User: How can a small protein grip a site that combines a strand's backbone hydrogen-bonding groups, nonpolar side chains and charged residues? The target is a Streptomyces protein of peptidase inhibitor family I36, and the binder is a 66-residue minibinder.

Target: MTGSKLKQRLTGAAGVLALTAGLGVAGTAPAQAAPKDCPYPYVCFYQGNGKTGQYKDVTSGYQSVGRSSSATSIYNSRNDDVVYVRYSDGLVVCAPPKKQLNLSRYPAKSITGVRISSSPKC

Starting binder: QQHGFAVAVEMDNNGNVVVYESENALEEQRRSLRRMSRRKRRKAKRILRRIAEREGSEEMLAILDE

The predicted pose of the binder on its target:
């Protein structure tokens, strides 16, 4: 009864385990818990896990960003104000209230400005 | 991520392409691009294509080729 020998192709199970180990690293955004070091009413920039700048004023123009020019994330702790992040190539990214954004997803070079707006929605 | 590729665009008063996350991004993007002038639409498509290629979004790329 060789056909039903059921060698059981057990090799498949081992291969599957090896492949699943790599998935969680690449594109899954972490749970977006509010950073404890960015309380209302601040908008905070981060590079990796380190805060590089924070802002609280609503302005009509863009503010310079200093150390935040290469930030990899932003958290907007405000309730009713969006924040605009301007890049050197003219791209602008909008972060709505209470949202943390992964800025590394955008193909821009450096951040050149930030502006908190009284608009509640992007 | 519950919605896959989730960015849309608009133009601000200074002609900058503004990108934001949206749960209805593909529908909003198609509509927004249609409303733009030809020069603005070309600029917005260029930026969106780079994002879509980086993220592997075949749906976004198809819209940009319309």
């Amino acid at each position: 009864m060789t056909g039903s020998k059921l060698k059981q192709r057990l090799t498949g199970a081992a291969g599957v385990l090896a492949l699943t180990a790599g998935l969680g690293v690449a594109g899954t955004a972490p749970a977006q818990a509010a950073p404890k070091d960015c309380p209302y009413p601040y908008v905070c920039f981060y590079q990796g896990n380190g805060k590089t700048g924070q802002y609280k004023d609503v302005t009509s123009g863009y503010q310079s960003v200093g150390r935040s020019s290469s930030a990899t994330s932003i958290y907007n702790s405000r309730n009713d104000d969006v924040v605009y992040v301007r890049y050197s190539d003219g791209l602008v990214v909008c972060a709505p209230p209470k949202k943390q954004l992964n800025l590394s997803r955008y193909p821009a070079k450096s951040i050149t400005g930030v502006r908190i707006s009284s608009s509640p929605k992007c | 991520q519950q919605h896959g590729f989730a960015v849309a665009v608009e133009m601000d008063n200074n002609g900058n392409v503004v990108v934001y996350e949206s749960e209805n991004a593909l529908e909003e993007q198609r509509r927004s691009l249609r409303r733009m002038s030809r020069r603005k639409r070309r600029k917005a498509k260029r930026i969106l294509r780079r994002i879509a290629e980086r993220e592997g979004s075949e749906e976004m790329l198809a819209i940009l080729d319309e």

Advisor: It must cover nonpolar surface while giving partners to the polar groups it buries. Initially, the binder's second strand pairs with the target backbone at Val92 and Cys94, while its second helix meets target Leu91 and the stretch from Ser104 to Pro107. All structures and outcomes here are computed predictions, judged at the interface, rather than measurements.

User: What happens with glutamate in place of Phe5 and tryptophan in place of Val19 in the binder?

Advisor: The pair is predicted to be harmful. Loop residue Phe5 only grazes target Arg105, but Val19, on the second strand, rests against target Leu91 and Tyr106 and makes backbone hydrogen bonds to Val92 and Cys94. The variant cannot be placed reliably. Tryptophan may be too bulky, though neither substitution is isolated.

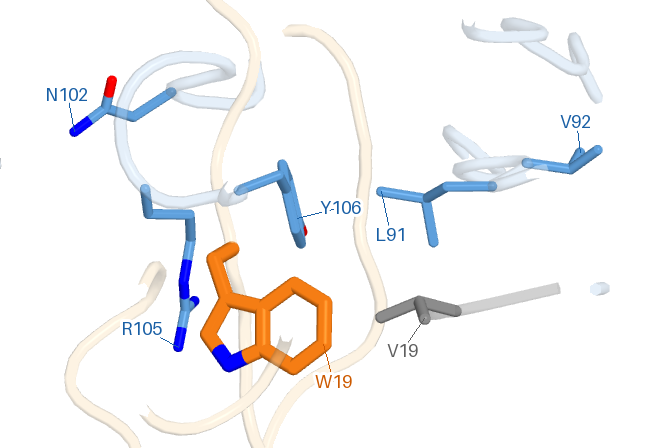
Tryptophan (orange) in place of Val19 (gray), overlaid on the earlier pose, with target Leu91, Val92 and Tyr106 in blue. These views use one predicted model apiece and draw its polar contacts as dashes; some don't hold up in repeat predictions, and the text doesn't count them.

User: And glycine in place of Glu21?

Advisor: This is predicted to be harmful. The loop glutamate touches target Leu101 and forms a salt bridge with Arg105. Glycine merely brushes target Cys122, and the binder sits differently, perhaps through lost charge or added flexibility.

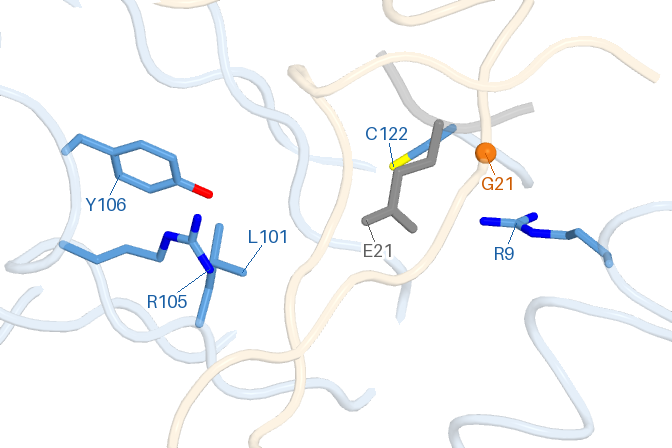
Glycine in place of Glu21, with target Leu101, Arg105 and Cys122.

User: What about alanine in place of Arg54?

Advisor: It is predicted to be very harmful. From the second helix, arginine hydrogen-bonds to the target backbone at Ser104 and Tyr106 and lies against Pro107. Alanine's methyl cannot make those bonds, and no dependable arrangement emerges, suggesting that the starting design relies on them.

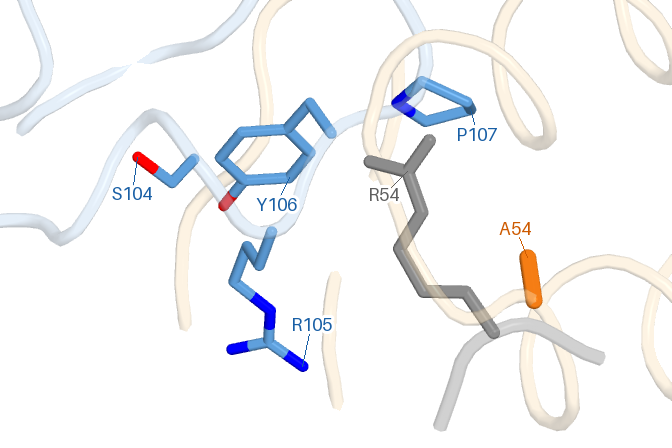
Alanine in place of Arg54, overlaid on the earlier pose beside target Ser104 through Pro107.

User: How does glutamate in place of Ala6 fare?

Advisor: It is predicted to be harmless, but no improvement, so the starting design stays. This loop alanine hardly reaches target Arg105, and glutamate finds no lasting partner.

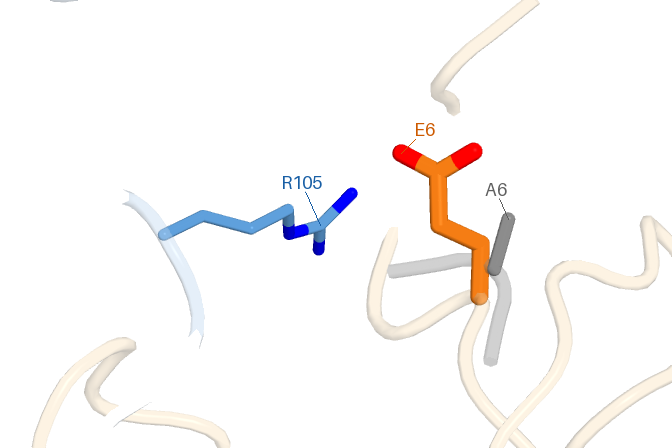
Glutamate in place of Ala6, with target Arg105.

User: What of leucine in place of Ile51 together with alanine in place of Arg54?

Advisor: Together they are predicted to be very harmful. Ile51, in the second helix, lies against target Tyr106 and Pro107, beside Arg54's hydrogen bonds, whereas the variant's placement is uncertain. The alanine alone is already very damaging, so leucine's effect is unknown.

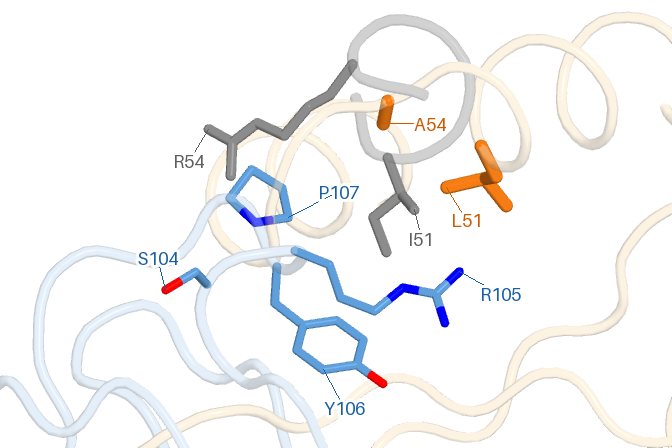
Leucine in place of Ile51 and alanine in place of Arg54, overlaid on the earlier pose beside target Ser104 through Pro107.

User: And glutamate in place of Ile51?

Advisor: That is predicted to be harmful. Isoleucine's contact with the target's Tyr106 and Pro107 rings gives way to an uncertain complex. A carboxylate, which is costly to remove from water, probably suits those rings poorly.

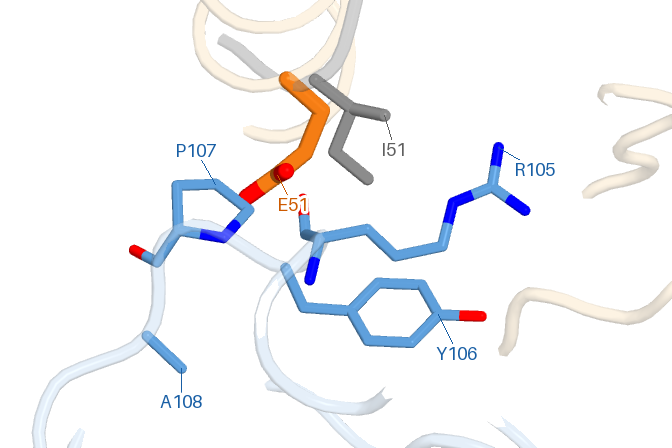
Glutamate in place of Ile51, overlaid on the earlier pose beside target Tyr106 and Pro107.

User: What does arginine in place of Glu10 do?

Advisor: It is predicted to be very helpful, giving the best design so far. Glutamate, on the first strand, scarcely meets target Cys122. Arginine hydrogen-bonds to that residue's backbone and to target Tyr84, plausibly because it reaches farther and donates hydrogen bonds. Elsewhere, binder Phe5 gains a backbone hydrogen bond to target Arg105, while binder Glu21 leaves target Leu101.

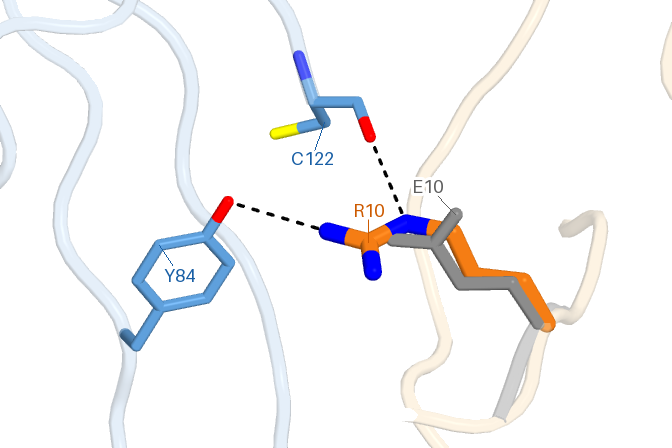
Arginine in place of Glu10 beside target Tyr84 and Cys122, with the old binder overlaid on the new pose.

User: With Arg10 kept, what about glycine in place of Asn16?

Advisor: The substitution is predicted to be harmful. This second-strand asparagine rests on target Gly90 and Val92, while glycine holds no stable contact. Removing the side chain probably uncovers that surface and may loosen the strand.

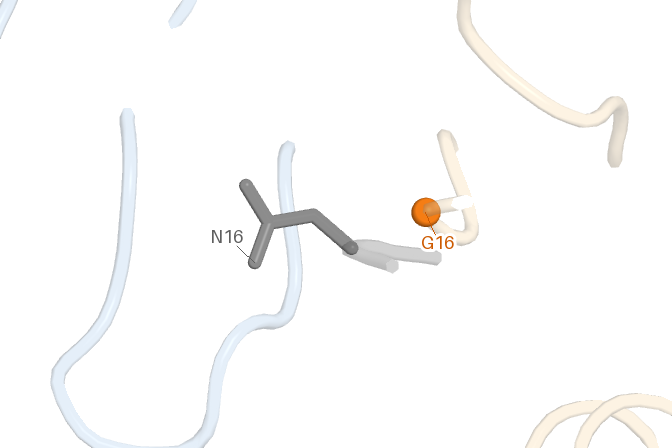
Glycine in place of Asn16, with the old binder overlaid on the new pose.

User: How does glutamate in place of Ile51 fare in this background?

Advisor: Here it is predicted to be very harmful. Glutamate trades contact with target Tyr106 and Pro107 for a salt bridge with Arg105. The binder shifts, and its Lys43 gains a hydrogen bond to the target's Asp89 backbone. However, binder Phe5 and Glu21 lose their bonds to Arg105, and binder Asn16 leaves target Val92. The new polar contacts apparently cannot compensate.

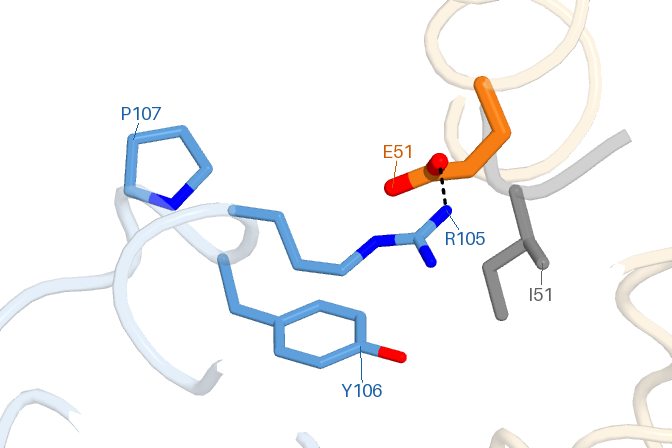
Glutamate in place of Ile51, with target Arg105, Tyr106 and Pro107.

User: And alanine in place of Arg54, alongside Arg10?

Advisor: It is again predicted to be very harmful. Without arginine's hydrogen bonds to target Ser104 and Tyr106 and its contact with Pro107, the binder has no reliable placement. Arg10 does not appear to make up for them.

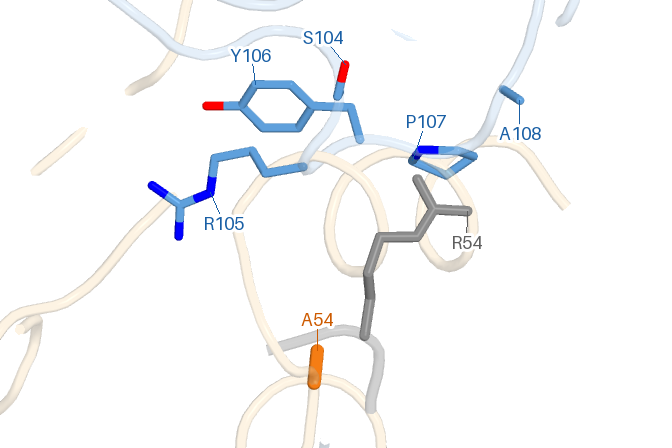
Alanine in place of Arg54, overlaid on the earlier pose beside target Ser104 through Ala108.

User: What about glutamine in place of Phe5?

Advisor: This is predicted to be helpful and is carried forward. Both residues make the same backbone hydrogen bond to target Arg105, so the contacts do not explain the gain.

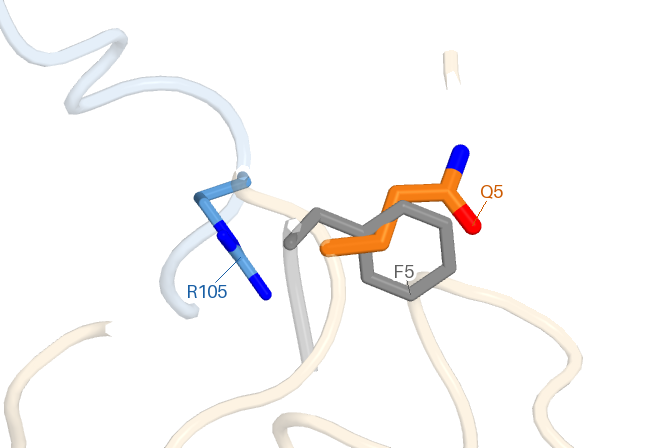
Glutamine in place of Phe5 beside target Arg105, with the old binder overlaid on the new pose.

User: What comes of tyrosine in place of Gly4 with methionine in place of Glu55?

Advisor: The pair is predicted to be helpful, and both join the best design so far. Loop residue Gly4 grazes target Arg105, whereas tyrosine has no persistent contact. In the second helix, Glu55's salt bridge to Arg105 becomes a faint touch from methionine, and binder Gln5 loses its bond to Arg105 too. These losses do not account for the improvement, and neither substitution can be credited alone.

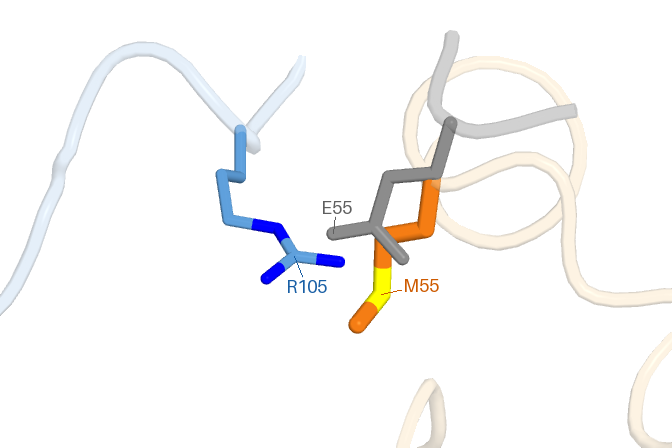
Methionine in place of Glu55, with target Arg105.

User: And histidine in place of Gln2?

Advisor: The prediction is a harmless, neutral change, which is not kept. Neither residue at this loop position engages the target steadily.

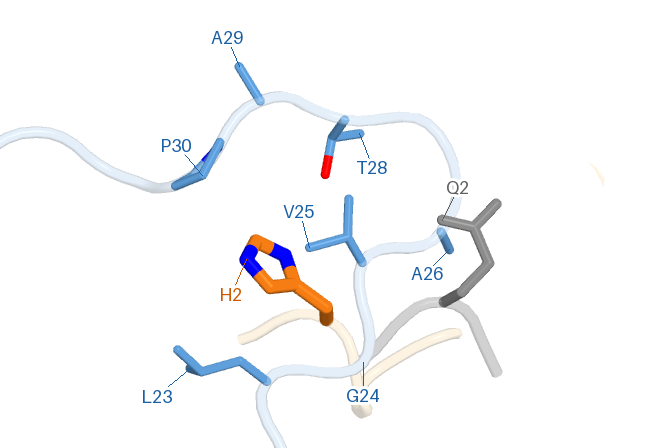
Histidine in place of Gln2 near target Thr28, Ala29 and Pro30, with the old binder overlaid on the new pose.

User: What about a trial with tyrosine in place of Val19 and glutamate in place of Met55?

Advisor: It is predicted to be harmful. Tyrosine keeps valine's backbone bonds and contact with target Leu91 but loses Val93 and Tyr106. Glutamate restores the salt bridge to target Arg105. As the binder shifts, its Gln5 bonds to Arg105 and its Val7 meets Arg105 and Tyr106, but its Asn16 leaves target Val92 and its Val17 unpairs from target Gly90 and Val92. The large ring may disturb the strand pairing, although the two substitutions' effects cannot be separated.

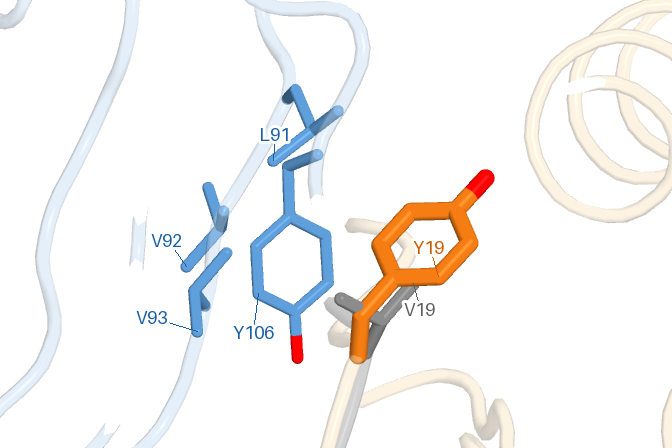
Tyrosine in place of Val19, with target Leu91, Val92, Val93 and Tyr106.

User: How about aspartate in place of Tyr20?

Advisor: Aspartate is predicted to be very harmful. The second-strand tyrosine lies against target Cys122, and the variant has no trustworthy placement. A short, charged side chain probably cannot replace the ring's broad surface.

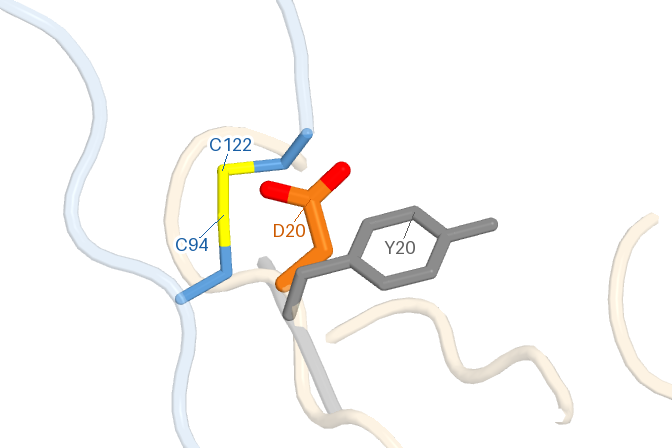
Aspartate in place of Tyr20, with target Cys94 and Cys122.

User: And leucine in place of Val18?

Advisor: It is predicted to be harmless, without benefit, so valine stays. Both cover target Tyr84 and Val92 from the second strand, suggesting room for either. Binder Asn16 gains contact with target Gly90, while binder Arg10 loses its hydrogen bond to Tyr84.

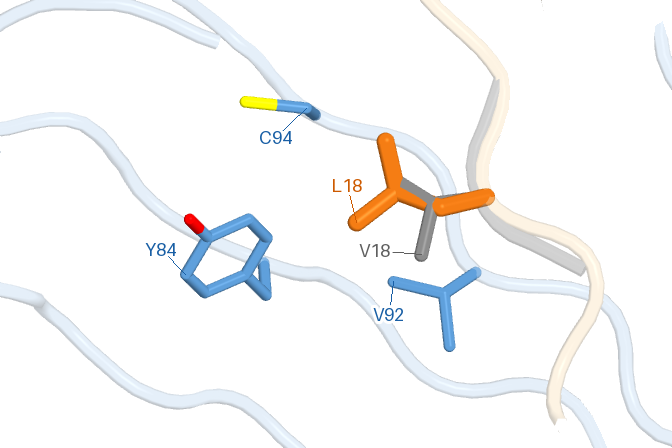
Leucine in place of Val18, with target Tyr84, Val92 and Cys94.

User: What happens with histidine in place of Gln2 plus alanine in place of Arg54?

Advisor: The combination is predicted to be harmless, performing about the same, and is not kept. Position 2 still lacks a steady partner. In this background, Arg54 bonds only to the target's Ser104 backbone and leans on Arg105, while alanine rests on Pro107. The binder may now depend less on arginine, though a contribution from histidine cannot be excluded.

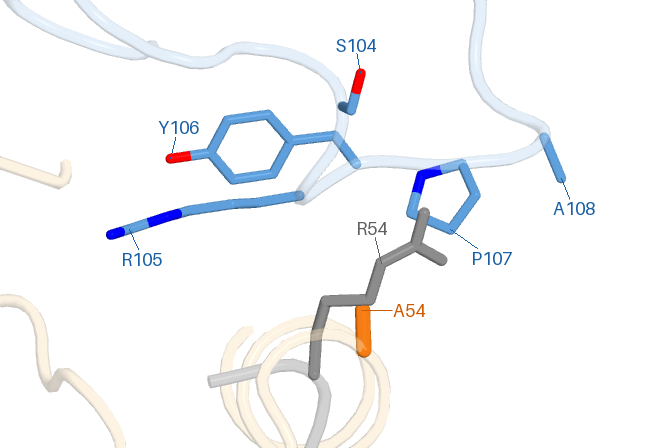
Alanine in place of Arg54, with target Ser104 through Ala108.

User: Which design is best overall, and what does this target want?

Advisor: The best carries Tyr4, Gln5, Arg10 and Met55. It is predicted to be far better than the start, with a confidently modelled interface.

Final binder: QQHYQAVAVRMDNNGNVVVYESENALEEQRRSLRRMSRRKRRKAKRILRRIAERMGSEEMLAILDE

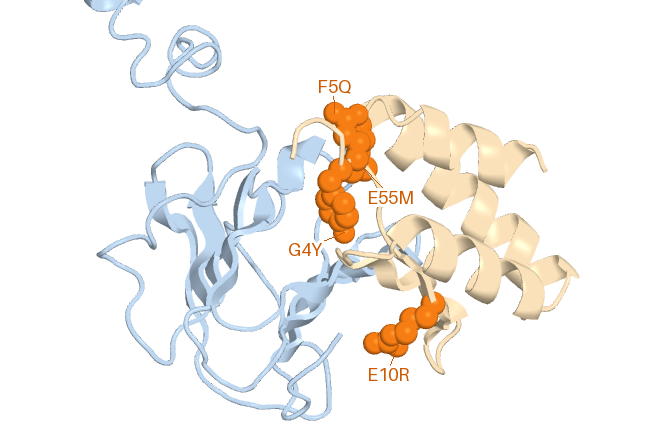
The final complex, with the target pale blue, the binder pale orange and the substituted side chains as orange spheres.

The predictions favor a binder strand that pairs, through Val17 and Val19, with the target backbone at Gly90, Val92 and Cys94. Along that strand, they favor asparagine over glycine at 16, valine or leucine at 18, probably compact valine at 19, and tyrosine over aspartate at 20. Binder position 10 suits a long hydrogen-bond donor reaching target Cys122, and position 51 a nonpolar side chain against target Tyr106 and Pro107. Glutamine is preferred to phenylalanine at binder position 5, for unclear reasons.

Arginine is the safer choice at binder position 54, although its importance depends on the surrounding sequence. The predictions argue against carboxylates at binder positions 20 and 51, glycine at 16 and 21, and possibly large rings at 19. They also discourage trading nonpolar contact or strand pairing for a salt bridge with target Arg105.